The target is a class I SAM-dependent methyltransferase from Paenibacillus.

Target sequence: MKYFWEGYIHPILRLLRPRHIVEIGSAQGWNTHNLLRYISFSRRRLTIIDPSPMFDVQAVQEQHGERFQPLLDISLHALPKIEQCDVVLIDGDHNWYTVYHELQLLTKIDPFPVVLFHDVEWPYARRDMYYFPETIPETFRHEYANLGVRRGHSQLTEDGMNASFCNAITEGGARNGVLTAVEDFLQQTELPLSYYHVAKQYGLGILVAGATSRQRRLIEYLNKQPSIERR

Starting binder: MEEILKAFKELIEELAKIMTKEELEDLGDDLQEAFNAIVKEYIEENPGDGDEDAKKDLKELIKLMKKMMDAYEDFVEDHD

Every structure and every effect on binding described here is computed, not measured.

## Mutant 1: positions 25, 33 and 65

The binder takes lysine in place of Glu25, leucine in place of Glu33 and lysine in place of Met65. The old residues pair with the target's Arg17 and Arg214, contact its His10 and Arg14, and pack on its Phe41, respectively. Together these mutations are predicted to weaken binding greatly. No reliable pose emerges, plausibly because positive charge replaces negative beside the arginines.

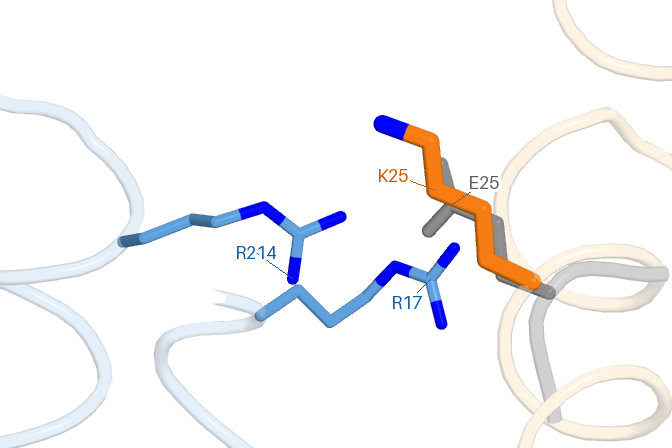
Lysine (orange) in place of Glu25 (gray), laid onto the earlier pose, with target Arg17 and Arg214 (blue). Here and below, any dashes link polar atoms that lie close in one sampled model; some don't hold up in repeat predictions, and the text doesn't count them.

## Mutant 2: positions 25, 33 and 74

Next come phenylalanine in place of Glu25 and tyrosines in place of Glu33 and Asp74, the last of which pairs with target Arg43. This sequence is expected to bind far more loosely than the start. Its placement is uncertain; aromatic rings probably cannot make up for the lost salt bridges.

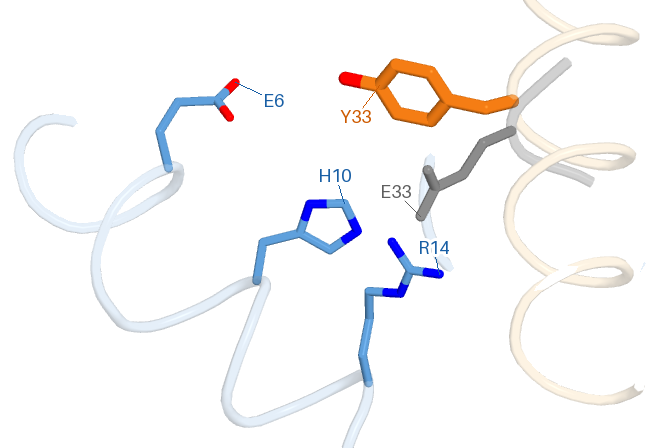
Tyrosine in place of Glu33, with target Glu6, His10 and Arg14.

## Mutant 3: positions 35, 65 and 69

Here we have aspartate in place of Phe35, phenylalanine in place of Met65 and tryptophan in place of Met69. All three originals pack on target Phe41. Modelled engagement fades sharply, leaving no trustworthy pose. Added charge and bulk could each spoil this hydrophobic pocket.

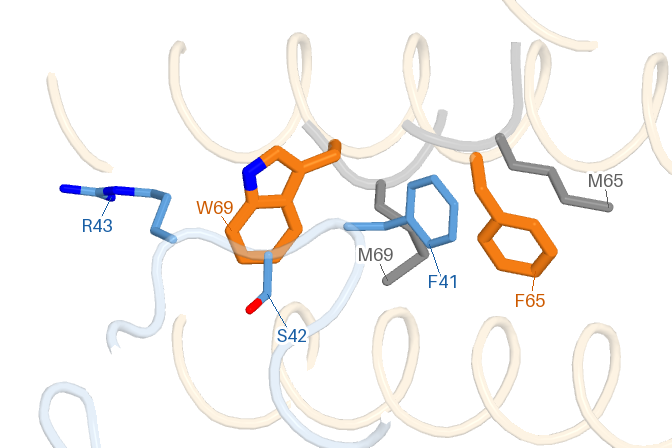
Tryptophan in place of Met69 and phenylalanine in place of Met65, with target Phe41, Ser42 and Arg43.

## Mutant 4: positions 35, 66 and 74

This mutant has tyrosine in place of Phe35, arginine in place of Lys66 and threonine in place of Asp74. The first two originals lie against target Phe41, and the third pairs with Arg43. The prediction is much weaker binding, without a dependable pose. A buried hydroxyl or the missing acid may be responsible.

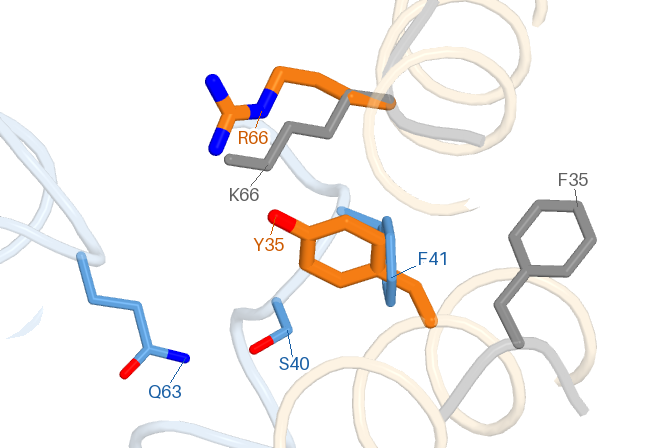
Arginine in place of Lys66 and tyrosine in place of Phe35, laid onto the earlier pose, with target Ser40, Phe41 and Gln63.

## Mutant 5: positions 25, 70 and 73

The mutations are glutamine in place of Glu25, asparagine in place of Asp70 and valine in place of Glu73. Between them, these acids pair with the target's Arg17, Arg214, Arg43 and Arg19. The sequence is predicted to bind far more loosely and finds no convincing pose. Amides preserve shape but not charge, so lost electrostatic attraction is a reasonable suspect.

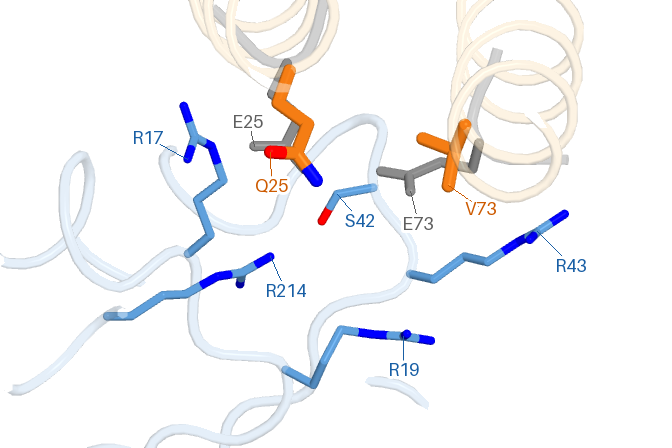
Glutamine in place of Glu25 and valine in place of Glu73, with target Arg17, Arg19, Ser42, Arg43 and Arg214.

## Mutant 6: positions 36, 39 and 62

Now we have valine in place of Asn36, isoleucine in place of Val39 and lysine in place of Ile62. Asn36 hydrogen-bonds to the backbone of target Arg37 and packs on Arg37 and Phe41; the other two only graze Phe41. Predicted engagement intensifies greatly, making this the best design so far.

Val36 keeps the packing without the hydrogen bond, while Ile39 and Lys62 both settle against Phe41. Fuller enclosure of that ring likely outweighs the lost bond, though no single mutation can take the credit.

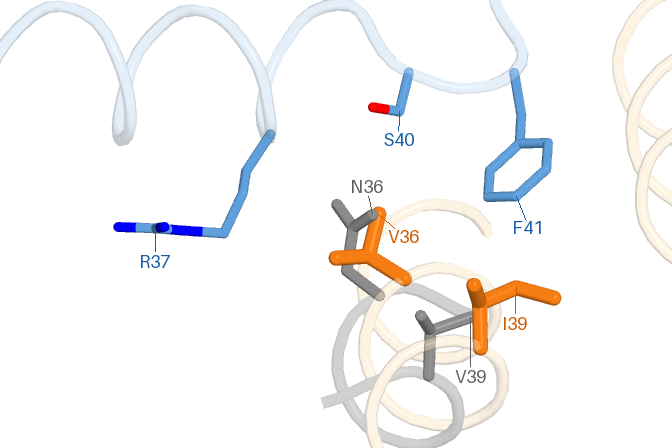
Valine in place of Asn36 and isoleucine in place of Val39, with target Arg37, Ser40 and Phe41.

## Mutant 7: positions 25, 35 and 62

Onto that design go histidine in place of Glu25, leucine in place of Phe35 and methionine in place of Lys62. Glu25 rests on target Arg17 and pairs with Arg214; the others pack on Phe41. Binding is predicted to weaken. The packing survives, but His25 makes no salt bridge and the binder's Asp29 releases Arg17. Poorer charge pairing may explain it, although binder Glu22 picks up Arg17.

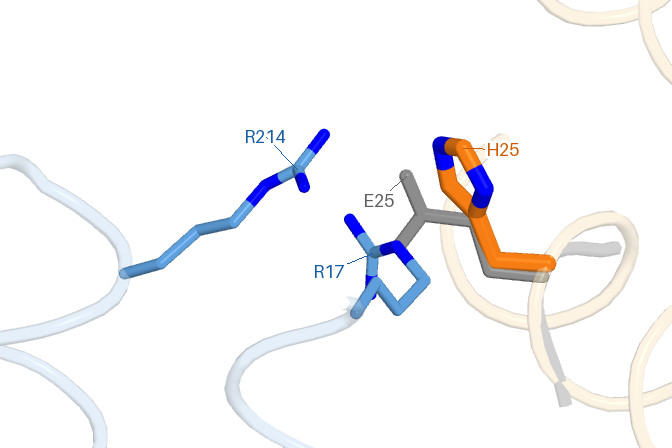
Histidine in place of Glu25, with target Arg17 and Arg214.

## Mutant 8: positions 65, 73 and 74

This one carries leucines in place of Met65 and Glu73, and glutamate in place of Asp74. Met65 contacts target Phe41, and both acids pair with Arg43. It is expected to bind far more loosely than the best design so far.

Leu73 lies against target Ser42 and Arg43, while Glu74 hardly reaches Arg43. Leu65 still meets Phe41, but binder Lys62 and Lys66 lose it. Both patches seem disturbed, despite a restored bridge from binder Glu77 to Arg43.

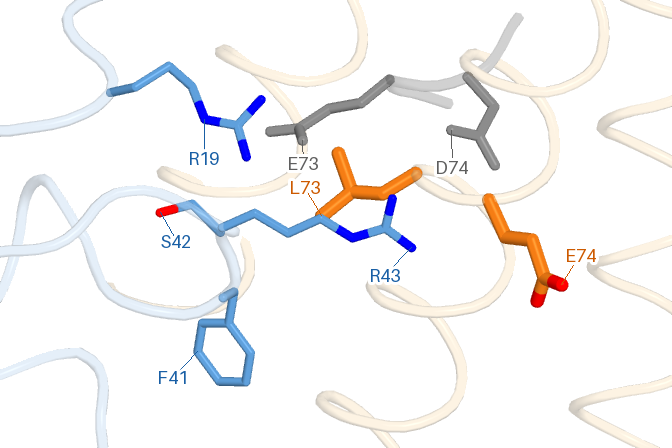
Leucine in place of Glu73 and glutamate in place of Asp74, with target Arg19, Phe41, Ser42 and Arg43.

## Mutant 9: positions 35, 62 and 70

We next see leucine in place of Phe35, aspartate in place of Lys62 and glutamate in place of Asp70. The first two originals pack on target Phe41; Asp70 pairs with Arg43. Computed engagement fades. Leu35 keeps its contact, but Asp62 and Glu70 only brush their partners. Aspartate probably lacks the hydrocarbon length to cover Phe41, and Leu35, shared with mutant 7, is also suspect.

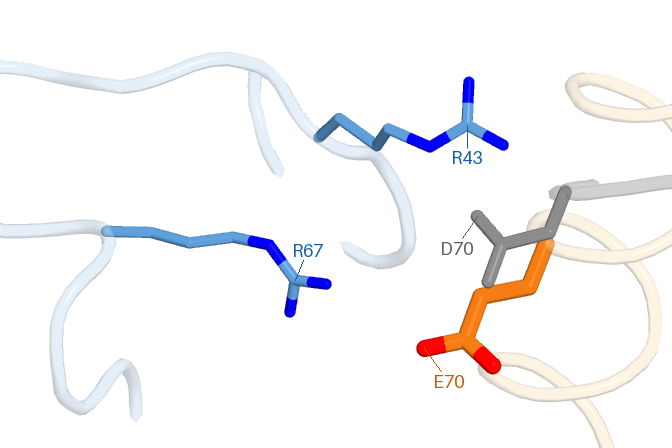
Glutamate in place of Asp70, with target Arg43 and Arg67.

## Mutant 10: positions 40, 65 and 78

The binder receives glutamate in place of Lys40 and alanines in place of Met65 and Asp78. Only Met65 has a steady partner, target Phe41. Binding is predicted to strengthen, and this becomes the best design so far.

Glu40 forms a salt bridge with target Arg37, Ala65 still touches Phe41, and Ala78 makes no lasting contact. Binder Lys66 also gains a hydrogen bond to the target's Ser42 backbone. The new charge pair is an attractive explanation, though alanine may also give Phe41 room.

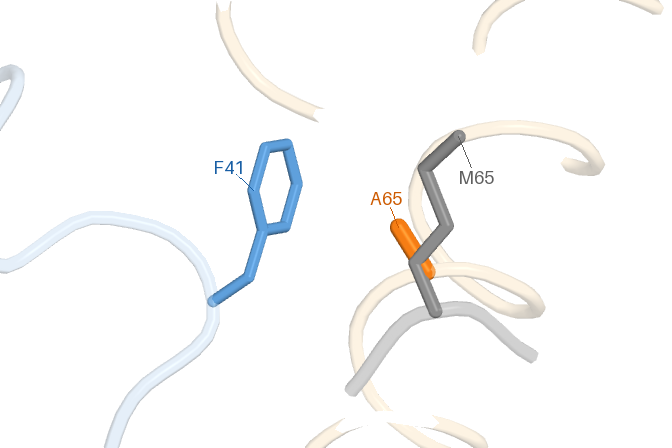
Alanine in place of Met65, with target Phe41.

## Mutant 11: positions 22, 66 and 77

This mutant has tyrosine in place of Glu22, glutamate in place of Lys66 and asparagine in place of Glu77. Glu22 pairs with target Arg217, Lys66 contacts Phe41 and Ser42, and Glu77 pairs with Arg19 and Arg43. The sequence is expected to bind far more loosely, with no credible pose. Removing acids from both ends of the interface may be the cause.

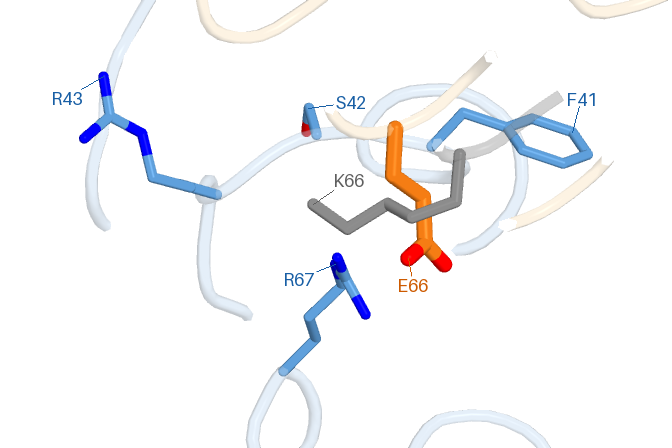
Glutamate in place of Lys66, with target Phe41, Ser42, Arg43 and Arg67.

## Mutant 12: positions 66 and 73

Here threonine stands in place of Lys66, which contacts target Phe41 and Ser42, and tyrosine in place of Glu73, which rests on Arg43. Predicted engagement remains about steady, and neither mutation is kept. Thr66 only skims the target, while Tyr73 packs on Ser42 and Arg43, perhaps offsetting that loss.

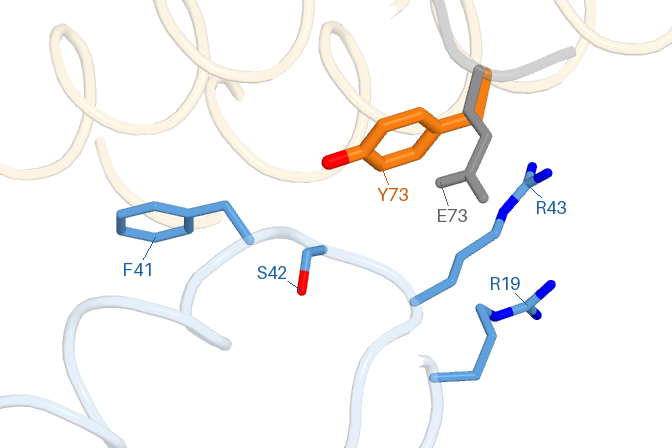
Tyrosine in place of Glu73, with target Arg19, Phe41, Ser42 and Arg43.

## Mutant 13: positions 40 and 66

The pair here is aspartate in place of Glu40, partner of target Arg37, and arginine in place of Lys66, beside Phe41 and Ser42. Binding is predicted to stay essentially unchanged, so neither carries forward. Asp40 keeps the salt bridge, and Arg66 still packs on Phe41, though near the like charge of target Arg67. This suggests Arg66 was not the main problem in mutant 4.

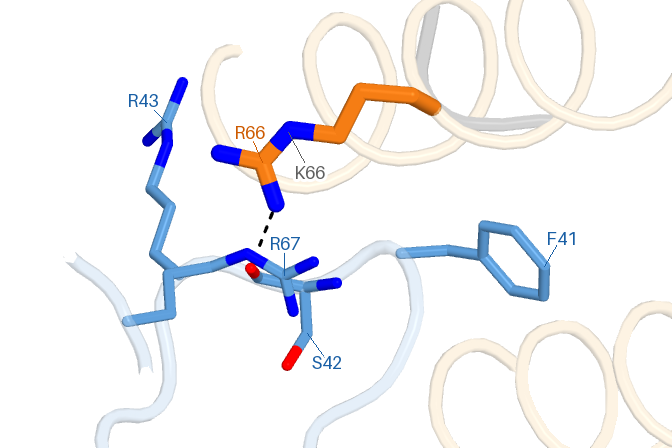
Arginine in place of Lys66, with target Phe41, Ser42, Arg43 and Arg67.

## Mutant 14: positions 30, 56 and 70

Now asparagines stand in place of Asp30 and Lys56, and serine in place of Asp70. The acids pair with target Arg14 and Arg43, respectively; Lys56 has no steady partner. The sequence is expected to bind about as tightly and is not adopted. Asn30 and Ser70 hydrogen-bond to the same arginines, which may suffice while neighboring acids remain.

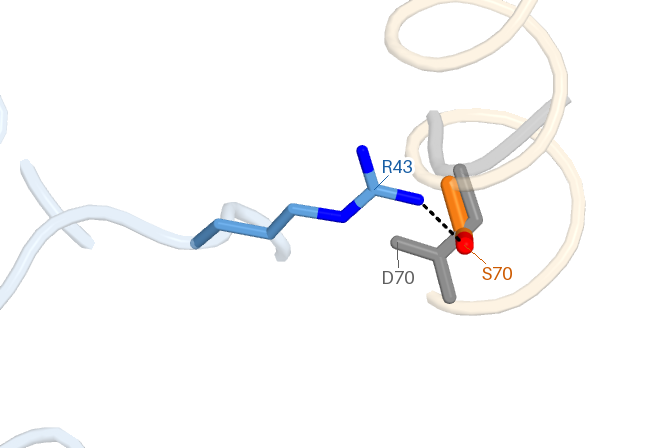
Serine in place of Asp70, with target Arg43.

## Mutant 15: positions 28 and 63

The binder takes isoleucine in place of Gly28 and aspartate in place of Lys63, neither of which steadily contacts the target. Modelled engagement intensifies, giving a new best design so far. The new residues make no lasting contact either, so contacts do not explain the gain. Replacing glycine may steady the helix, and extra negative charge may suit this basic surface.

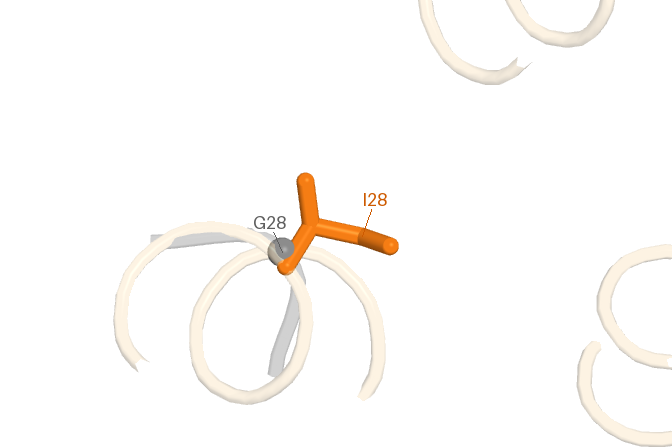
Isoleucine in place of Gly28, with no target residue close enough to draw.

## Mutant 16: positions 22, 26 and 30

This mutant has aspartate in place of Glu22, methionine in place of Asp26 and glycine in place of Asp30. Glu22 rests on target Arg217, and both aspartates pair with Arg14. Binding is predicted to weaken greatly. Asp22 pairs with Arg217, but Met26 and Gly30 lose the target, and binder Asp29 releases Arg14 and Arg44. The acidic cluster around Arg14 appears to unravel, perhaps helped by glycine loosening the helix.

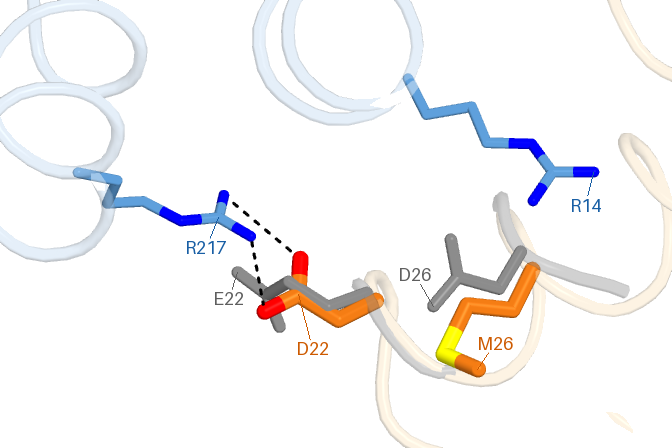
Aspartate in place of Glu22 and methionine in place of Asp26, with target Arg14 and Arg217.

## What the target wants

The best design overall is mutant 15, which also carries the mutations of mutants 6 and 10. It has a confidently modelled interface and is predicted to bind far better than the start.

Final binder: MEEILKAFKELIEELAKIMTKEELEDLIDDLQEAFVAIIEEYIEENPGDGDEDAKKDLKELKDLAKKMMDAYEDFVEAHD

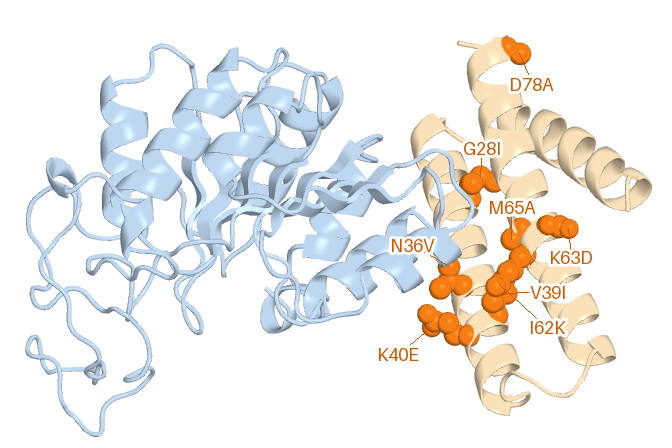
The final complex, with the target pale blue, the binder pale orange and side chains that differ from the start as orange spheres.

The predictions favor a snug pocket for target Phe41, flanked by acids. The binder lines that pocket with hydrophobic Val36, Ile39 and Met69, small Ala65, and the long chains of Lys62 and Lys66. Phe35 is best retained, since every mutant replacing it fares worse, though always alongside other mutations.

On the binder's second helix, Glu25, Asp26, Asp29, Asp30 and Glu33 meet the target's Arg14, Arg17, Arg44 and Arg214. Binder Glu40 pairs with target Arg37, and binder Gln32 hydrogen-bonds to the nearby backbone. On the third helix, Asp70, Glu73, Asp74 and Glu77 surround target Arg43 and Arg19.

Binder positions 30 and 70 appear to tolerate neutral hydrogen-bonding side chains, and position 73 a tyrosine. The predictions argue against replacing Glu25 or Asp74, crowding the Phe41 pocket or putting aspartate in it, and stripping the acids around Arg14.